The target was a C-methyltransferase domain-containing protein from Candidatus Melainabacteria.

Target sequence, possibly a single domain of the protein: MYKTKEEILDYLRKTGFQKRLDKLIKKYKGQKVIIYGGGGIFFETILENYDLSGFNIIGLSDIRFKDNEEYKGFKTFAPASIKAQNPDVVLIATLESAIIEDYFEDELFPEHGKFKYEPFVQTSFIELIKALF

Starting nanobody (VHH), numbered sequentially along the chain: QVQLQESGGGLVQAGGSLRLSCAASGSKLSRLMMGWYRQAPGKEREQVAGITGKYKTYYADSVKGRFTISRDNDTVYLQMNSLKPEDTAVYYCAATQFDLYLGIFTDTYWGQGTQVTVSS

The two are predicted to dock like this:
Amino acid sequence: MYKTKEEILDYLRKTGFQKRLDKLIKKYKGQKVIIYGGGGIFFETILENYDLSGFNIIGLSDIRFKDNEEYKGFKTFAPASIKAQNPDVVLIATLESAIIEDYFEDELFPEHGKFKYEPFVQTSFIELIKALF
Amino acid sequence: QVQLQESGGGLVQAGGSLRLSCAASGSKLSRLMMGWYRQAPGKEREQVAGITGKYKTYYADSVKGRFTISRDNDTVYLQMNSLKPEDTAVYYCAATQFDLYLGIFTDTYWGQGTQVTVSS
Repeated sequence: MYKTKEEILDYLRKTGFQKRLDKLIKKYKGQKVIIYGGGGIFFETILENYDLSGFNIIGLSDIRFKDNEEYKGFKTFAPASIKAQNPDVVLIATLESAIIEDYFEDELFPEHGKFKYEPFVQTSFIELIKALF
Repeated sequence: QVQLQESGGGLVQAGGSLRLSCAASGSKLSRLMMGWYRQAPGKEREQVAGITGKYKTYYADSVKGRFTISRDNDTVYLQMNSLKPEDTAVYYCAATQFDLYLGIFTDTYWGQGTQVTVSS
């Protein structure tokens, strides 16, 4: 479930993503932001339907990205290179952030160092369970 | 691609405890959101508890404070304490695979269920 852009956009509207977005833009005004999950359909849906110009997005990262390439007008970084970019925050742009957070904590941080992260999308566990099961 | 095997069901007196287990096997197991549903005779299947990642959990109001979901690698547990006759049902393990690249959930798998019977 949540496999098409239309389904994803409906989820973002139901869970109040615009309010979350406004809050994050204010919170991180002038700060360096990397978006994790930037190669996925979830971020693509956000980019197509919401104004992100209030962020200083210095690049995107995703498990498939390589350093210093380009995707959708943004510079890309491999996950191993995120720390070296000294982001003020990494925003996790996936339907579920807990699995990505575990990946950061268990696999990425021990080898490459820690960085601050925060979910870009509010996870509605009840909506996920209703849609998936 | 993923098989789920429930165990730990049985007959127990009211006030007792049971621990259900759900072992996942197959491929691409590290990125599952997992949970428990139950279905009593004549009722619709209902959510009981879910876990995503290591520690993000959800519980139905009817089981909060009595049931605890936890995870050890590819096995998910449901510790059921202070059992009531109303908890009598077939309990199903379910799992949904998370695609790290797409940032969405893809395939959903169900176990065959394990019976829990709570007598007065």

Every structure and every effect on binding described here was predicted by computation, and none was measured.

## Candidate 1: T96W + F98N

Relative to the starting design, the first reference, T96W + F98N was predicted to diminish binding. In CDR3, Trp96 touched only the target's Leu132, as threonine had. Phe98 had rested against the target's Thr94, Ile99 and Ile100, whereas asparagine kept just Ile99. The binder's Ala94 and Thr108 also lost the target's Phe133. A small polar amide probably covered the isoleucines poorly, though either swap could have been responsible.

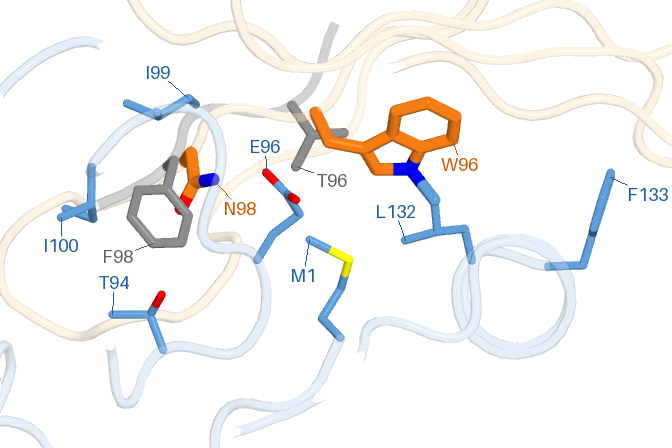
T96W + F98N near the target's Ile99, Ile100 and Leu132, with old side chains gray, new ones orange and target residues blue. The close-ups each come from a single predicted structure, whose polar contacts are dashed; the text counts only contacts that most of the models share.

## Candidate 2: L100M

The calculation favored L100M. Leucine at this CDR3 position had reached only the target's Ile100, while methionine also met Ile63 and Tyr103. Its longer, unbranched side chain apparently spanned more of this nonpolar patch. This candidate became the reference.

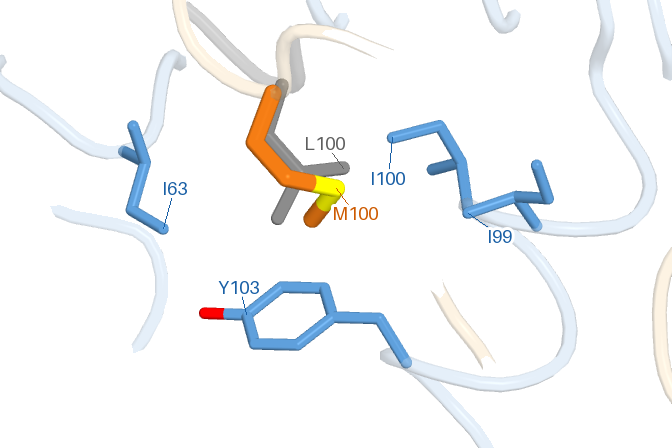
L100M with the target's Ile63, Ile99, Ile100 and Tyr103.

## Candidate 3: L32R

L32R was expected to reduce affinity and was not kept. Both leucine and arginine at this CDR1 position only grazed the target's Ile99. Elsewhere, the binder's Ile104 gained the target's Tyr2, but Met33 lost Ile129 and Phe133, and Thr52 lost Phe125. The cost may therefore have been indirect, with the long, charged side chain unsettling nearby binder residues.

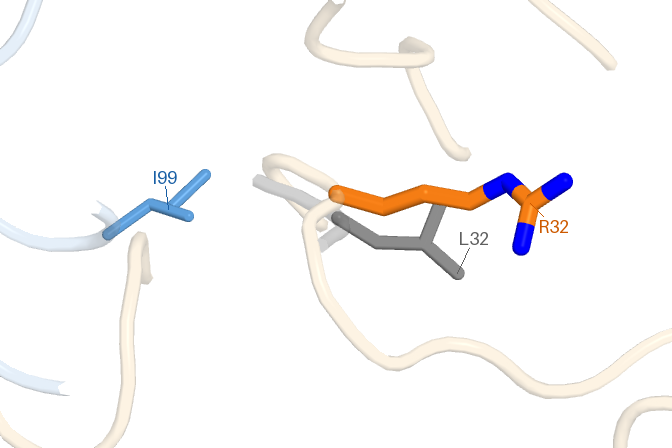
L32R beside the target's Ile99.

## Candidate 4: K54R

Predicted binding was essentially unchanged by K54R. In CDR2, arginine preserved lysine's salt bridge to the target's Asp106 and its backbone hydrogen bond to Asp102, although it no longer lay against Asp102. Either positive side chain seemed to suit this acidic stretch of helix. The reference kept lysine.

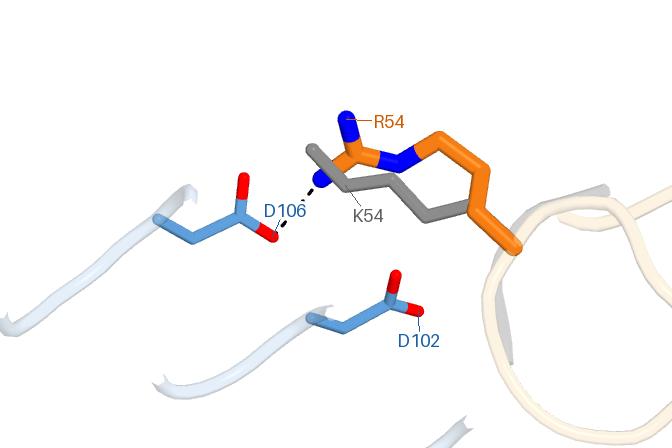
K54R with the target's Asp102 and Asp106.

## Candidate 5: T106W

T106W was disfavored by the calculation and set aside. The backbone hydrogen bond from this CDR3 position to the target's Lys3 survived, and tryptophan also leaned against that lysine. However, the binder's Arg31 lost its salt bridge to the target's Glu107. That distant loss may have outweighed the added contact, since the local changes did not explain the result.

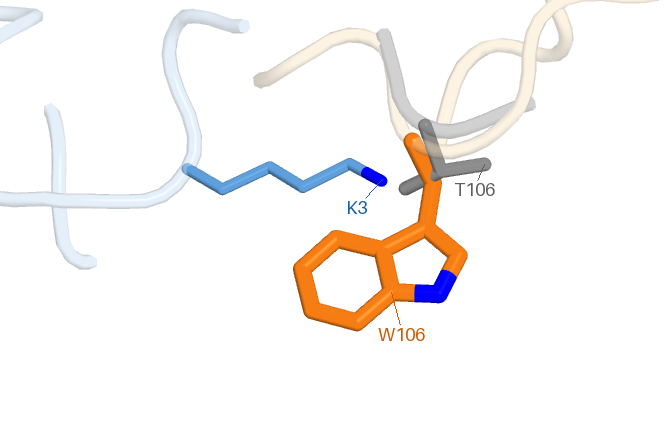
T106W next to the target's Lys3.

## Candidate 6: L32H + I104N

With L32H + I104N, expected affinity stayed about level, and the reference stood. His32 in CDR1 remained marginal to the target's Ile99. In CDR3, Ile104 had contacted the target's Lys3 and Phe42, while asparagine instead formed a hydrogen bond to the backbone of Tyr2. The binder's Met33 lost the target's Phe125. The new polar bond may have made up for the lost packing.

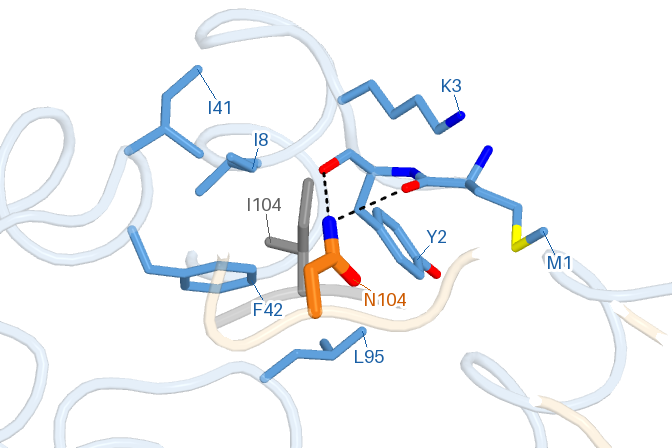
I104N among the target's Tyr2, Lys3, Ile41 and Phe42.

## Candidate 7: T96A + L102A

T96A + L102A, both in CDR3, was predicted to boost binding. Thr96 had only brushed the target's Leu132 and Phe133 in the reference, whereas alanine settled against Phe133. Position 102 stayed at the fringe of the target's Gly40, Ile41 and Phe42. The binder's Thr52 gained a hydrogen bond to the target's Glu96, while Met33 lost Ile129. Trimming side chains that made little contact may have let the loop sit better, though neither swap could be credited alone. Both entered the reference.

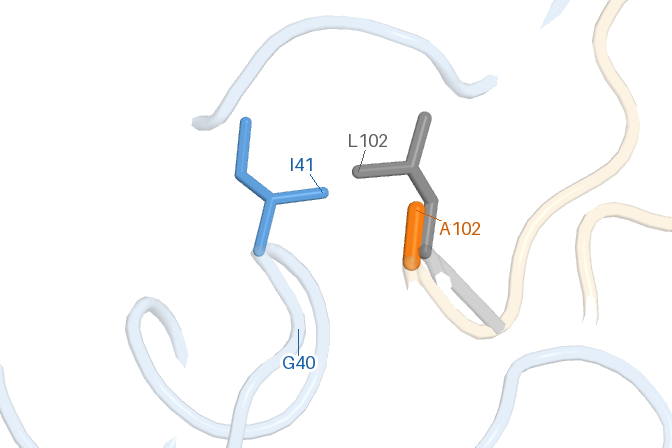
L102A near the target's Gly40 and Ile41.

## Candidate 8: F105W

F105W was expected to reduce affinity sharply. Phe105 in CDR3 had nestled among the target's Leu95, Glu96, Ile99, Leu128 and Leu132. Tryptophan lost Leu128 and picked up Met1, while the neighboring binder residue Ile104 came away from the target's Ile41 and Phe42. The larger ring system probably fitted this mostly hydrophobic site badly and displaced the loop. Phenylalanine stayed.

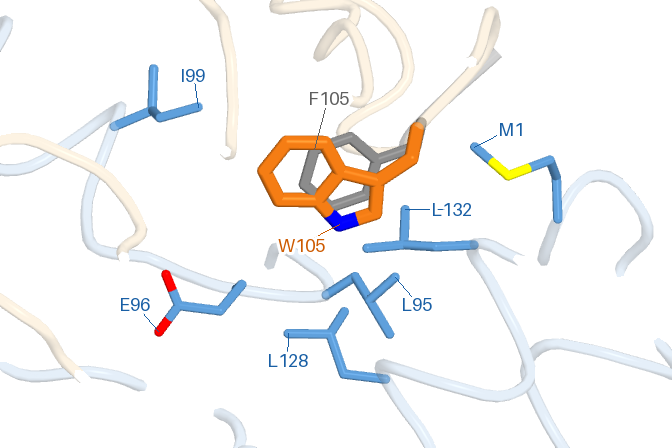
F105W among the target's Met1, Leu95, Ile99, Leu128 and Leu132.

## Candidate 9: A96F + T108V

The calculation disfavored A96F + T108V, so neither CDR3 swap was adopted. Phe96 touched the target's Leu132 in place of Phe133, and Val108 kept the target's Met1 but lost Phe133. The binder's Ala94 lost Phe133 too. This echoed the first candidate, suggesting that a bulky ring at binder position 96 pushed Phe133 away, although both tests included a second swap.

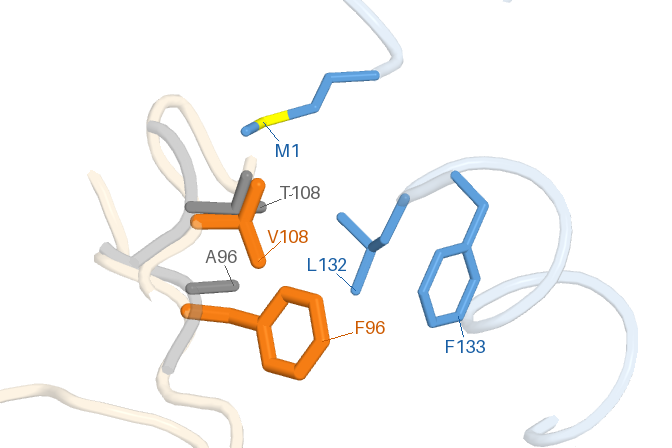
A96F + T108V with the target's Met1, Leu132 and Phe133.

## Candidate 10: M100I

Binding was predicted to diminish with M100I. Isoleucine at this CDR3 position retained the target's Ile100 but gave up Ile63 and Tyr103, returning to the footprint of the original leucine. Since all three side chains were nonpolar, methionine's reach and flexibility were the likely difference. Met100 remained in the reference.

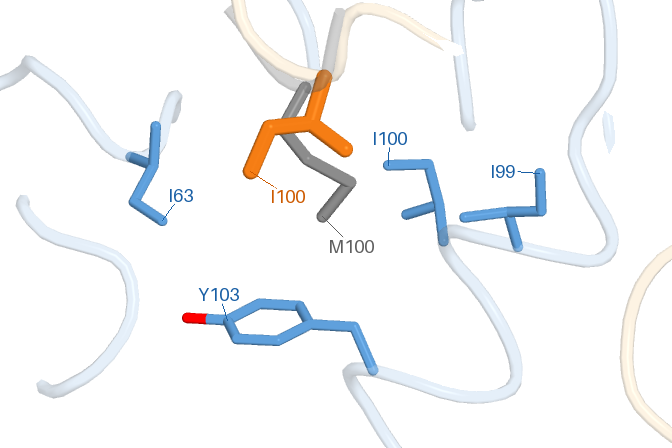
M100I with the target's Ile63, Ile99, Ile100 and Tyr103.

## Candidate 11: F98L + T108V

F98L + T108V was expected to reduce affinity and was dropped. In CDR3, Leu98 held the target's Ile99 and Ile100 but lost Thr94 and Glu96, and Val108 kept Phe133 but lost Met1. New backbone hydrogen bonds from the binder's Ala102 to the target's Ile41 and Phe42 evidently did not compensate. Leucine may have lacked the breadth of an aromatic ring, but Val108 had now appeared in two disfavored pairs and could have shared the blame.

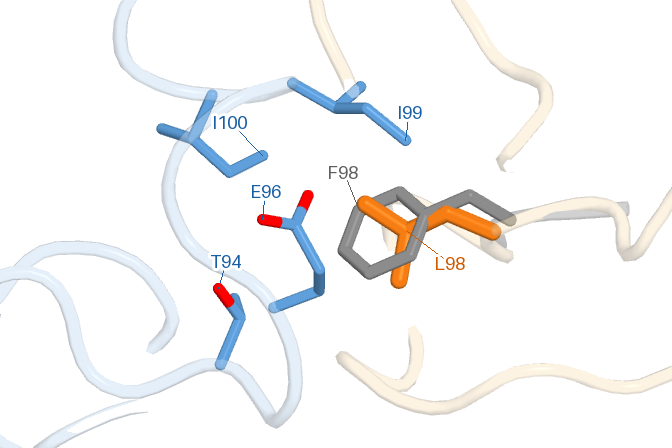
F98L with the target's Thr94, Glu96, Ile99 and Ile100.

## Candidate 12: F98Q + G103W

The CDR3 pair F98Q + G103W was strongly disfavored by the calculation. Gln98 abandoned the target's Thr94, Ile99 and Ile100 and scarcely reached Glu96. Trp103 met the target's Tyr36, Gly37, Thr94 and Ile100 and hydrogen-bonded to Asp62, but glycine's backbone bond to Leu95 disappeared. The binder's Met100 also lost the target's Ile100. Despite its own new contacts, tryptophan may have wedged the loop out of place while glutamine weakened its hydrophobic hold. The reference was retained.

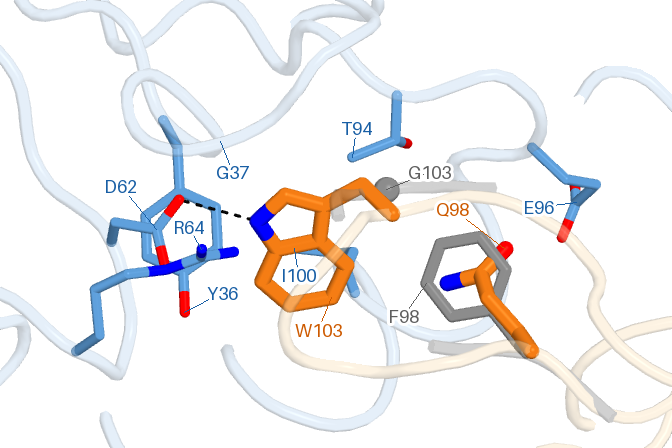
F98Q + G103W near the target's Tyr36, Asp62, Thr94, Glu96 and Ile100.

## Candidate 13: Y101E

Y101E made no appreciable difference to predicted binding and was not carried forward. Tyr101 in CDR3 had hydrogen-bonded to the backbone of the target's Gly39 and lain against Asp62 and Arg64. Glutamate contacted Ile63 and Arg64, bonding to the latter through its backbone with no salt bridge. The aromatic ring thus appeared dispensable.

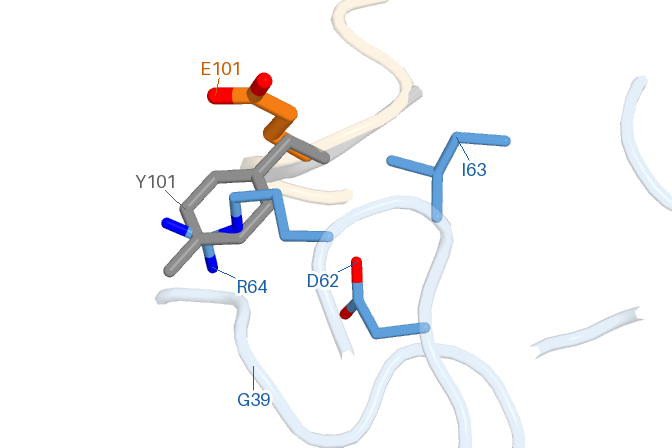
Y101E with the target's Gly39, Asp62, Ile63 and Arg64.

## Candidate 14: A94T + G103S

The calculation was roughly indifferent to A94T + G103S, leaving the reference in place. In CDR3, threonine kept alanine's contact with the target's Phe133. Ser103 touched the target's Thr94 but lacked glycine's backbone bond to Leu95. The binder's Arg31 and Tyr37 gained the target's Ile99 and Ile129 respectively, while Thr52 lost its bond to Glu96 and Ile104 lost Ile41 and Phe42. Gains and losses seemingly balanced, so the Leu95 bond did not look essential.

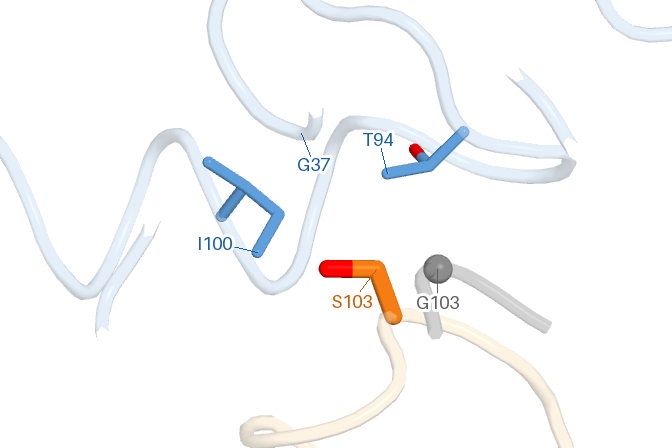
G103S near the target's Gly37, Thr94 and Ile100.

## Candidate 15: Y58M + Y101G

Affinity was expected to be enhanced by Y58M + Y101G. In CDR2, Met58 kept tyrosine's contacts with the target's Phe125 and Ile126 but lost Ile129, which the binder's Met33 picked up. In CDR3, Gly101 traded tyrosine's interactions with the target's Gly39, Asp62 and Arg64 for a backbone hydrogen bond to Arg64. The adjacent binder residue Ala102 gained a backbone bond to the target's Ile41. Glycine's flexibility may have helped the loop form these bonds, but glutamate had made the Arg64 bond without benefit, and Met58 was never tested alone. Both swaps joined the reference.

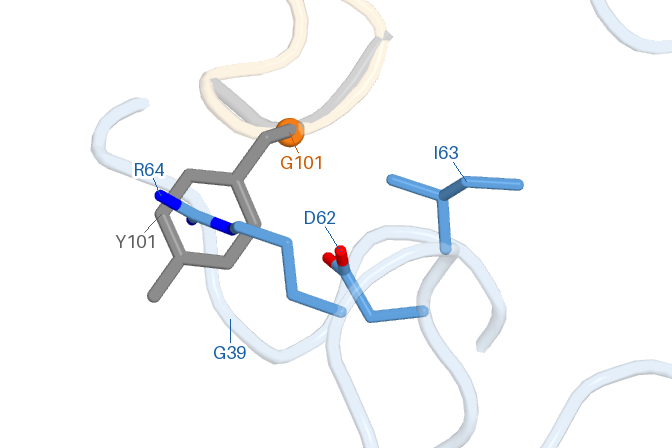
Y101G with the target's Gly39, Asp62, Ile63 and Arg64.

## Candidate 16: T52V + T108S

T52V + T108S left predicted affinity about where it was, and neither swap was kept. In CDR2, Val52 lost threonine's hydrogen bond to the target's Glu96, stayed against Glu96 and Phe125, and added Ile99. In CDR3, Ser108 retained the target's Phe133 and hydrogen-bonded to the backbone of Leu132. These small polar and nonpolar exchanges plausibly offset one another.

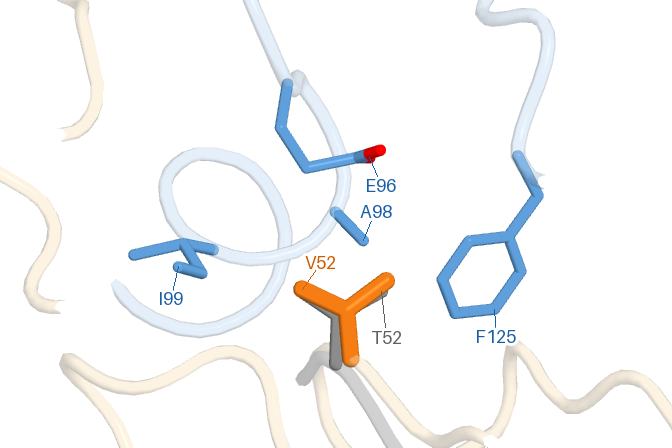
T52V with the target's Glu96, Ala98, Ile99 and Phe125.

## The resulting design

Candidate 15 was the best overall, carrying Y58M + T96A + L100M + Y101G + L102A. It was predicted to bind far better than the starting design, and its interface was modelled with confidence.

Final sequence: QVQLQESGGGLVQAGGSLRLSCAASGSKLSRLMMGWYRQAPGKEREQVAGITGKYKTMYADSVKGRFTISRDNDTVYLQMNSLKPEDTAVYYCAAAQFDMGAGIFTDTYWGQGTQVTVSS

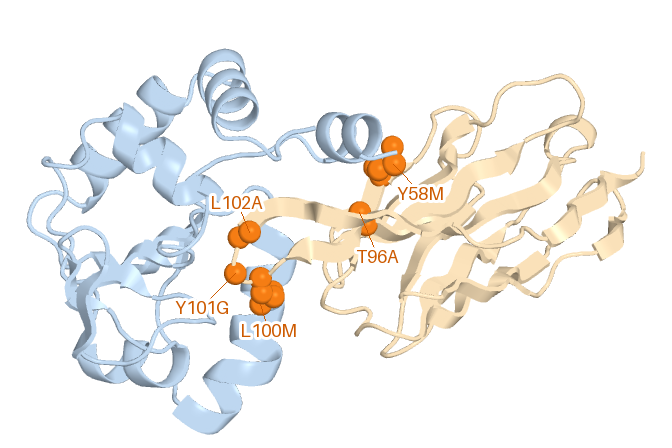
The whole final complex, with the target pale blue, the binder pale orange and side chains that differ from the start as orange spheres.

## What the predictions favored

The predictions favored well-fitted nonpolar side chains in CDR3. The clearest cases, each tested by single swaps, were the binder's Phe105 against the target's Leu95, Ile99 and Leu132, and Met100 across Ile63, Ile100 and Tyr103. The binder's Phe98, over the target's Thr94, Ile99 and Ile100, also looked worth keeping, although its replacements always came paired.

Small residues suited binder positions 94, 96 and 108, which joined framework Tyr37 and Trp110 around the target's Phe133. The binder's Met33 and Met58 covered the hydrophobic helix bearing the target's Phe125. The compact Gly101, Ala102 and Gly103 stretch bonded through its backbone to the target's Arg64, Ile41 and Leu95. Positive side chains at binder positions 31 and 56 paired with the target's Glu107 and Glu96, and either lysine or arginine at 54 paired with Asp106.

The calculation argued against tryptophan at binder positions 105 and 106, leucine or isoleucine at 100, and arginine at 32. Paired swaps gave less certain warnings against aromatic rings at 96, smaller or polar residues at 98, tryptophan at 103 and valine at 108. Added bulk was generally disfavored where it cost neighboring residues their contacts.